A minibinder for a STAS/SEC14 domain-containing protein

The starting design is a 74-residue minibinder that lays two helices against its target, a STAS/SEC14 domain-containing protein from Cytophagales.

Target sequence: MPHTLINSFGKPYLITEWDEANQWLYNRWMGLLSTENVIQGAVEGLNLMQQTGATAILNDNREVTGSWNQANEYLAQEWMPRAVALGLRRFAHVLAPGIFAQMSAEQLHVHVGSQFEMQLFNDLDTARQWLQAARLATSA

Starting binder: NKAERARLKKQIKYVKDLIEINEKNYDDVKKFGEKTGSAEIKKEAAAEMDKLAKKVDKLQKKHDKLVKEYNAVN

Predicted structure:
């Protein structure tokens, strides 16, 4: 069942759901996001990981406007260790189009740790294929 | 009433936070466009800066309207 998070004006900013067939959490972010929106959505992701046992996240930012780089410190310092402790192994990030995608791609290597594998993608299908290939490698 | 003032206060804070984020995004895009050797990226940065400035203007107007509404609630 999808979970919808709503901002202070009643507009959805995250729809997140367990994809049971593919065994990953699918996060669809949208609109202009405050730091508090990103933190609340990340916490919901941790709750769902705990409930489902998910080890992979498909994070879809194609409908996001602007950048959430203002939340990167929280994600690196607070969220990432908790996600790893819950079993996160792979994180596929589908970039928003435009200049912010260029800016994000140049900054990825600075924020990626060795605790799990993170990859950037320009389209959803390639991101899905990467996660599916990784799942097959570990499901034996 | 109390509920209306509380709701408006949360909305004012939310819009103020969005203004600050978009102002920072404007500065970040400006710096990115200044550092690149790519004429195409400079053009995209300039276009995005224009969009961000207009967004900040709209958010500022929304902030001011919400403050007026807040002050009108007794």

The binder's first helix runs from the target's Phe9 loop, past Leu32 and Ser34, to a helical patch carrying Ile99 and Phe100. The second helix returns alongside, touching the same regions. However plausible they look, all structures and binding effects here are computed, not measured.

What does I21L do in the binder's first helix?

Result: The mutation is predicted to be tolerated, and the starting design remains the running best. Ile21 touches the target's Ser34 and Gln70, while leucine keeps only Gln70. A hydrophobic side chain of the same size seems to serve about equally well.

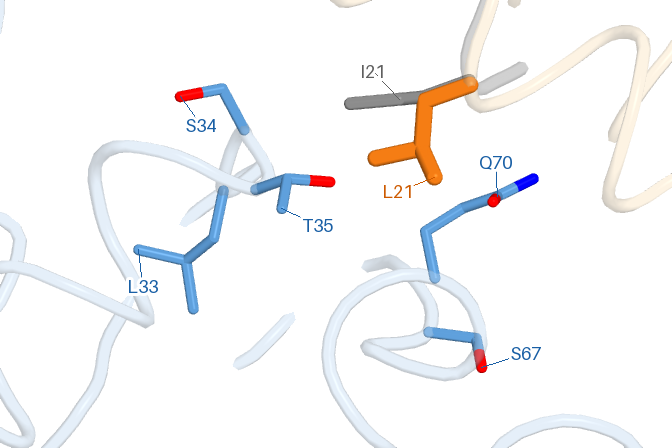
I21L near target Ser34 and Gln70, with the old side chain gray, the new one orange and target residues blue. These views use one predicted model apiece and draw its polar contacts as dashes; the discussion ignores those that don't recur across predictions.

How does Q11L fare, earlier in that helix?

Result: Predicted affinity is about unchanged, so Gln11 stays. Leucine gives up a hydrogen bond to the backbone of target Ser8 but rests against both Ser8 and Phe9. Either the bond matters little or the packing makes up for it.

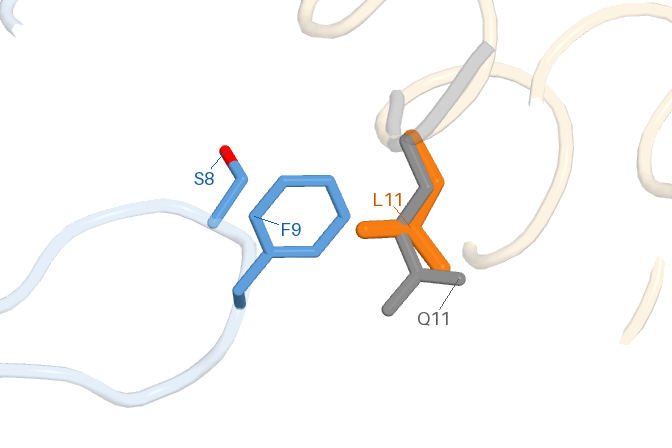
Q11L beside target Ser8 and Phe9.

What about N25L and E48Y, one on each helix?

Result: The variant scores about level with the running best and is set aside. Binder position 25 trades target Phe100 for Ser67. Tyr48 keeps the glutamate's contact with target Phe100 but loses Ile99, so the interface is rearranged without a clear benefit.

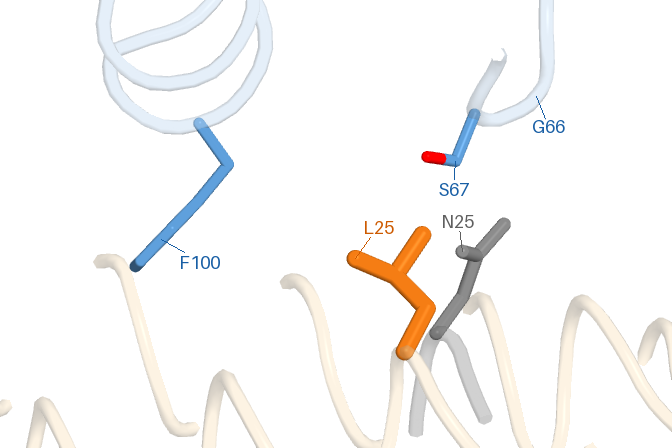
N25L with target Gly66, Ser67 and Phe100.

What happens with K55I in the second helix?

Result: Predicted affinity rises sharply, and this becomes the running best. Both side chains touch target Leu32, but isoleucine replaces a flexible, charged group with a compact hydrocarbon, probably a better partner for leucine. Binder Leu18 also picks up target Leu33, and binder Val29 reaches target Ile99.

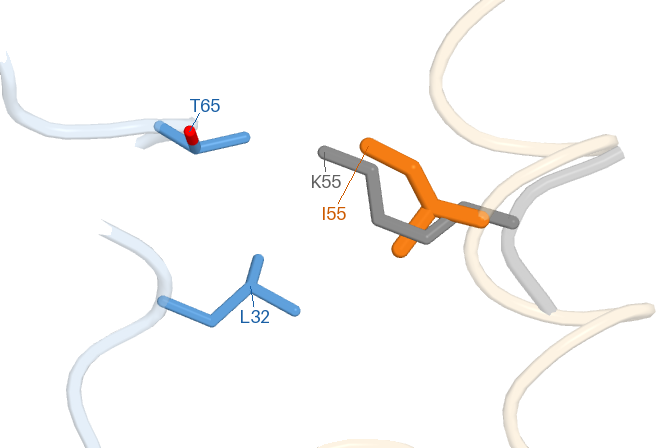
K55I beside target Leu32 and Thr65.

With Ile55 in place, how do E44D and E48L perform?

Result: The pair is predicted to be very damaging and is dropped. Binder position 44 only grazes target Ile99, before and after. Leu48 holds target Phe100 but loses Ile99, and binder Val29 loses target Ile99 and Met103. Looser packing on this patch may be the cause, though neither mutation can be blamed alone.

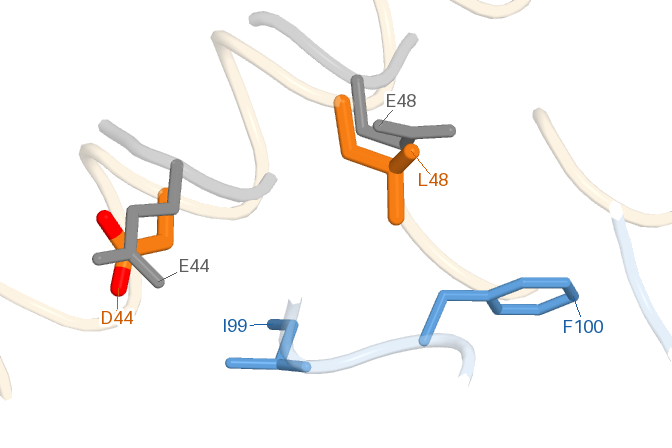
E44D and E48L near target Ile99 and Phe100.

What follows from K10H and I21W in the first helix?

Result: The variant scores below the running best. His10 forms a hydrogen bond to target Ser8, which lysine hardly reaches. Trp21 keeps the isoleucine's partners, adds target Thr35, Val38 and Ala71, and hydrogen-bonds to the Ser67 backbone. These gains do not explain the decline, and they show that more contact need not mean a better design.

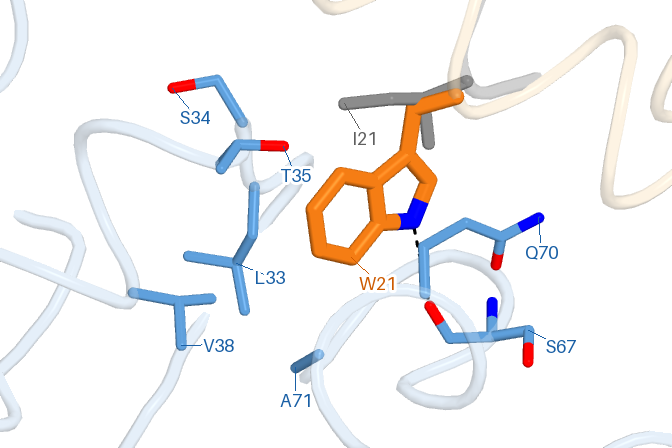
I21W among target Ser34, Thr35, Val38, Ser67, Gln70 and Ala71.

How does the second helix take I41M and L59W?

Result: This variant is predicted to bind more weakly and is not kept. Binder Ile41 touches target Gln102, whereas methionine merely brushes Ile99. Trp59 adds target Phe9 to the leucine's contact with Leu32. The cost could lie in lost packing at one site or extra bulk at the other.

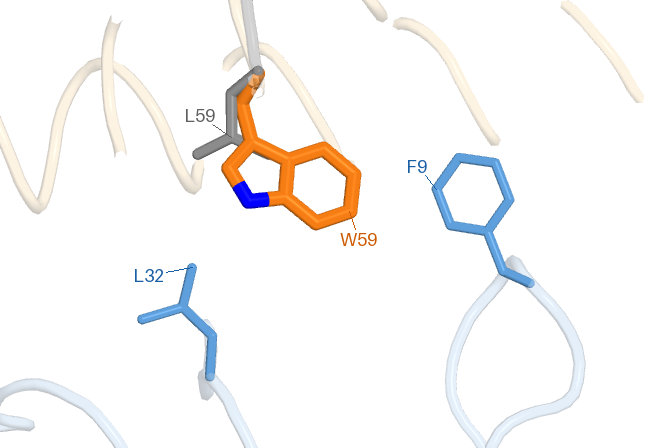
L59W beside target Phe9 and Leu32.

What if F32V is combined with E48L?

Result: The pair is predicted to be advantageous, and both mutations join the running best. Binder Phe32 spreads over target Ile99, Gln102, Met103 and Glu106, while valine touches only Phe100. Leu48 keeps target Phe100 and gives up Ile99. Nearby, binder Ala45 gains target Phe100, and binder Glu40 and Glu44 settle against target Ile99.

E48L also appears in the damaging pair with E44D, so its company matters. Removing the large ring may let the second helix sit more snugly, but no variant isolates that effect.

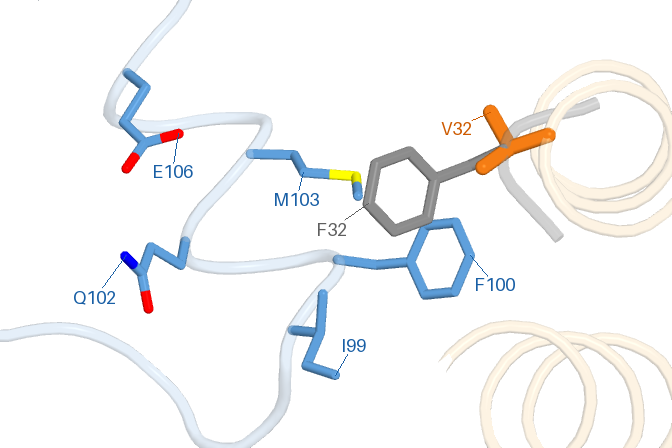
F32V with target Ile99, Phe100, Gln102, Met103 and Glu106.

Where do I21M and A45I leave the design?

Result: Predicted affinity falls steeply, and neither is retained. Met21 adds target Leu33 and a backbone hydrogen bond to Gln70. Ile45, however, loses the alanine's contact with target Phe100, and binder Val32 loses that ring too. There may be too little room for a branched side chain at position 45, although methionine could share the blame.

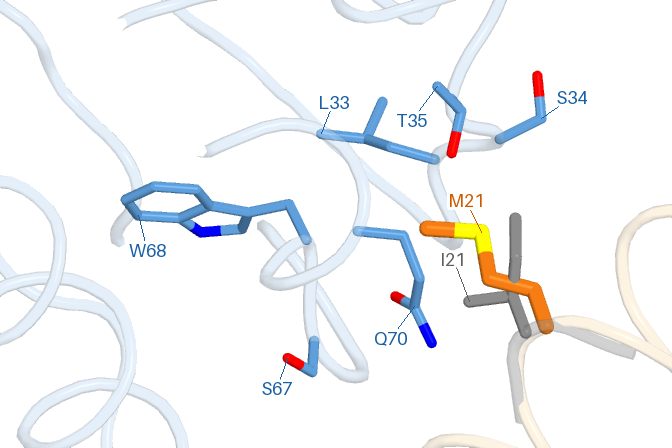
I21M near target Leu33, Ser34 and Gln70.

What is the effect of V29F in the first helix?

Result: It is strongly disfavored by the calculation, so Val29 stays. Both side chains touch target Phe100, and binder Glu44 gains target Gly98, so the contacts offer no clear cause. Aromatic rings often pair well, but here a second ring may crowd the site.

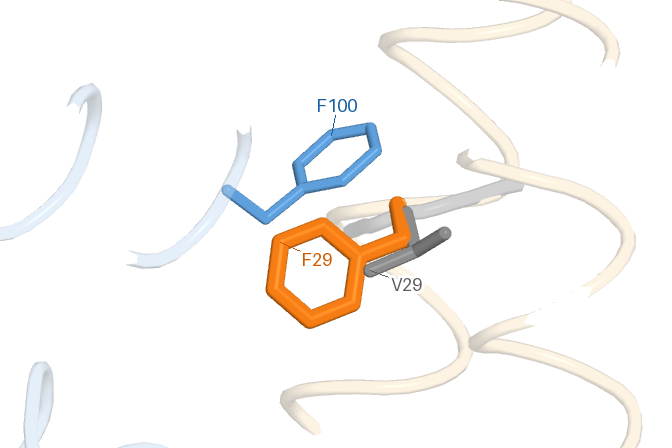
V29F beside target Phe100.

And L48F, facing the same target ring from the second helix?

Result: The mutation is predicted to be tolerated, with no clear gain, and Leu48 stays. Phenylalanine preserves the contact with target Phe100, while binder Glu40 slips off target Ile99. Position 48 appears to have more room than position 29.

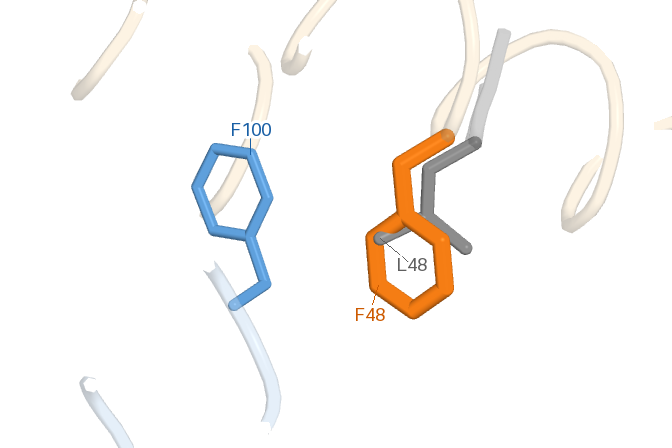
L48F beside target Phe100.

How do two tyrosines, I21Y and K51Y, affect the design?

Result: The variant scores far below the running best. Beforehand, binder Ile21 lies against target Ser34 and Gln70, and binder Lys51 just skims target Thr65. The mutated binder cannot be placed reliably on the target, so there are no new contacts to interpret.

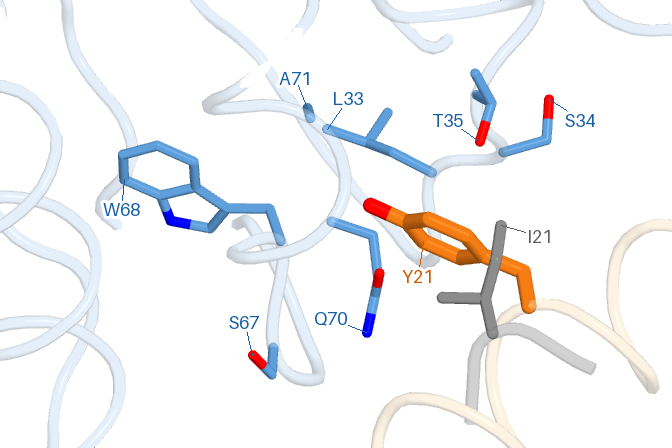
I21Y with target Ser34, Ser67 and Gln70.

What does V29L do on its own?

Result: The binder is predicted to bind much more weakly, and valine is again retained. Leucine still meets target Phe100, but binder Glu40 loses target Ile99. With both leucine and phenylalanine disfavored, the site probably needs valine's small size or branching pattern.

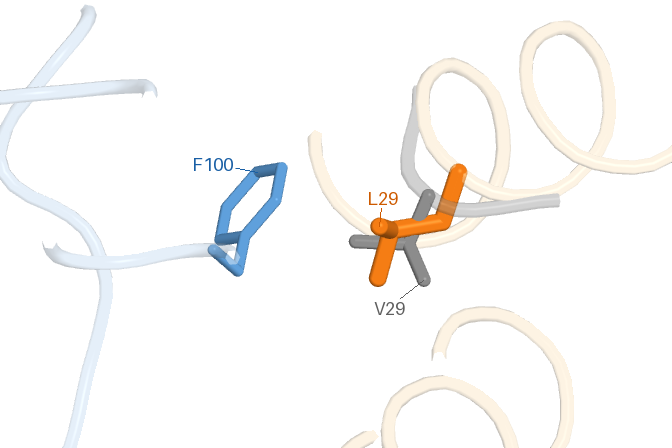
V29L beside target Phe100.

What comes of V15A and N25E in the first helix?

Result: Predicted affinity rises, making this the running best. Ala15 keeps the valine's contact with target Phe9. Binder Asn25, which by now rests on target Ser67, becomes a glutamate that hydrogen-bonds to both Ser67 and Asn69. Its longer reach and carboxylate plausibly suit these polar side chains.

Packing around target Phe9 shifts too, with binder Leu59 gaining contact as Gln11 and Leu66 lose it, so either mutation could contribute.

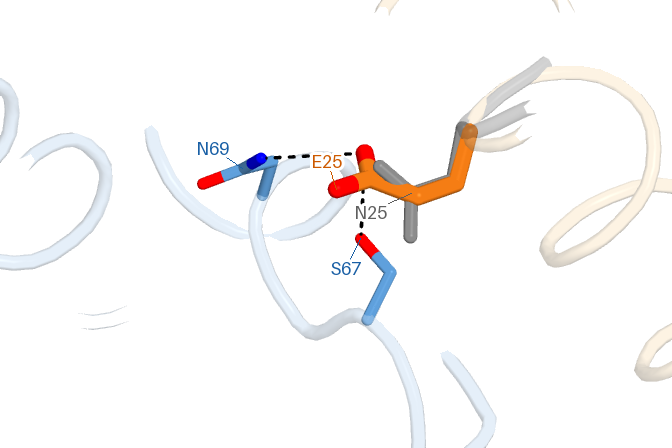
N25E with target Ser67 and Asn69.

How does the design respond to A15I and I21K?

Result: The pair is predicted to be highly damaging and is discarded. Ile15 still touches target Phe9, while Lys21 keeps target Gln70 but loses Ser34 and Ser67. A charge may sit poorly where isoleucine packed, or the bulkier residue 15 may shift the helix.

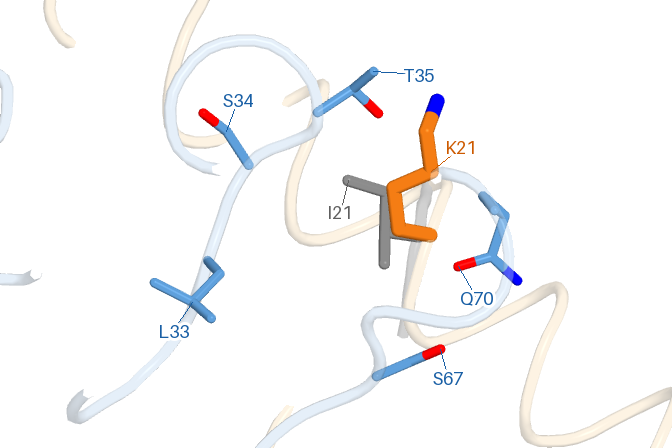
I21K near target Ser34, Ser67 and Gln70.

What about I21F together with E40L?

Result: The calculation strongly disfavors this variant, and the running best stands. Phe21 trades target Ser67 for Thr35. Leu40 stays on target Ile99, but binder Ile41 loses that residue, and binder Glu44 loses its hydrogen bond to the Ile99 backbone. Either mutation might disturb how the second helix sits.

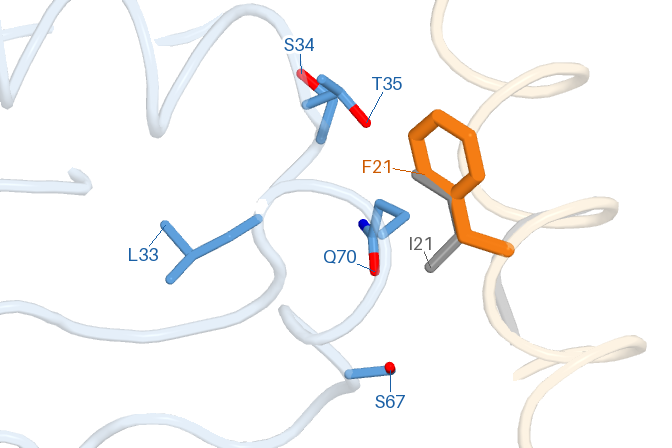
I21F near target Ser34, Thr35, Ser67 and Gln70.

The best design overall carries V15A, N25E, F32V, E48L and K55I, and is predicted to bind far more tightly than the start.

Final binder: NKAERARLKKQIKYAKDLIEINEKEYDDVKKVGEKTGSAEIKKEAAALMDKLAKIVDKLQKKHDKLVKEYNAVN

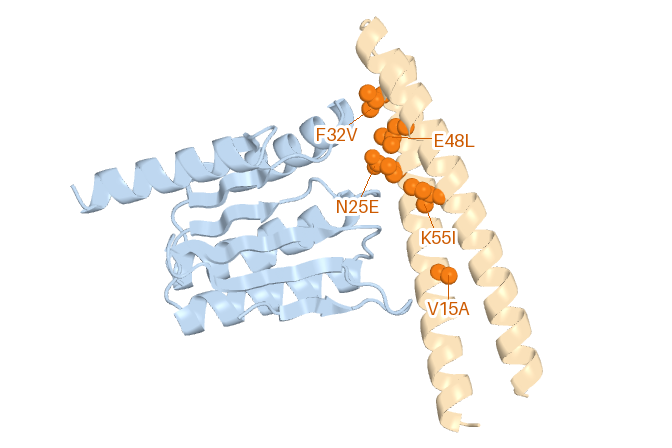
The final complex, with the target pale blue, the binder pale orange and side chains that differ from the start as orange spheres.

The predictions favor modestly sized hydrophobic side chains around this target's nonpolar residues. The clearest case is binder Ile55, which covers target Leu32 along with binder Leu18 and Leu59. Target Phe100 is cradled by binder Val29, Val32, Ala45 and Leu48. Position 29 does best with valine, while position 48 accepts leucine or phenylalanine. Binder Tyr14 and Ala15 meet target Phe9, and binder Glu40, Ile41 and Glu44 cover target Ile99.

Polar side chains complete the favored interface. Binder Glu25 hydrogen-bonds to target Ser67 and Asn69, binder Tyr14 to target Asn7 and Asn37, and binder Gln11, Glu44 and Lys51 to the target's backbone, though leucine does about as well at position 11.

The predictions argue against lysine at binder position 55 and larger side chains at 29. They also favor isoleucine or leucine at 21, glutamate at 44 and alanine at 45, with less certainty, since the losing replacements there all come paired with another mutation.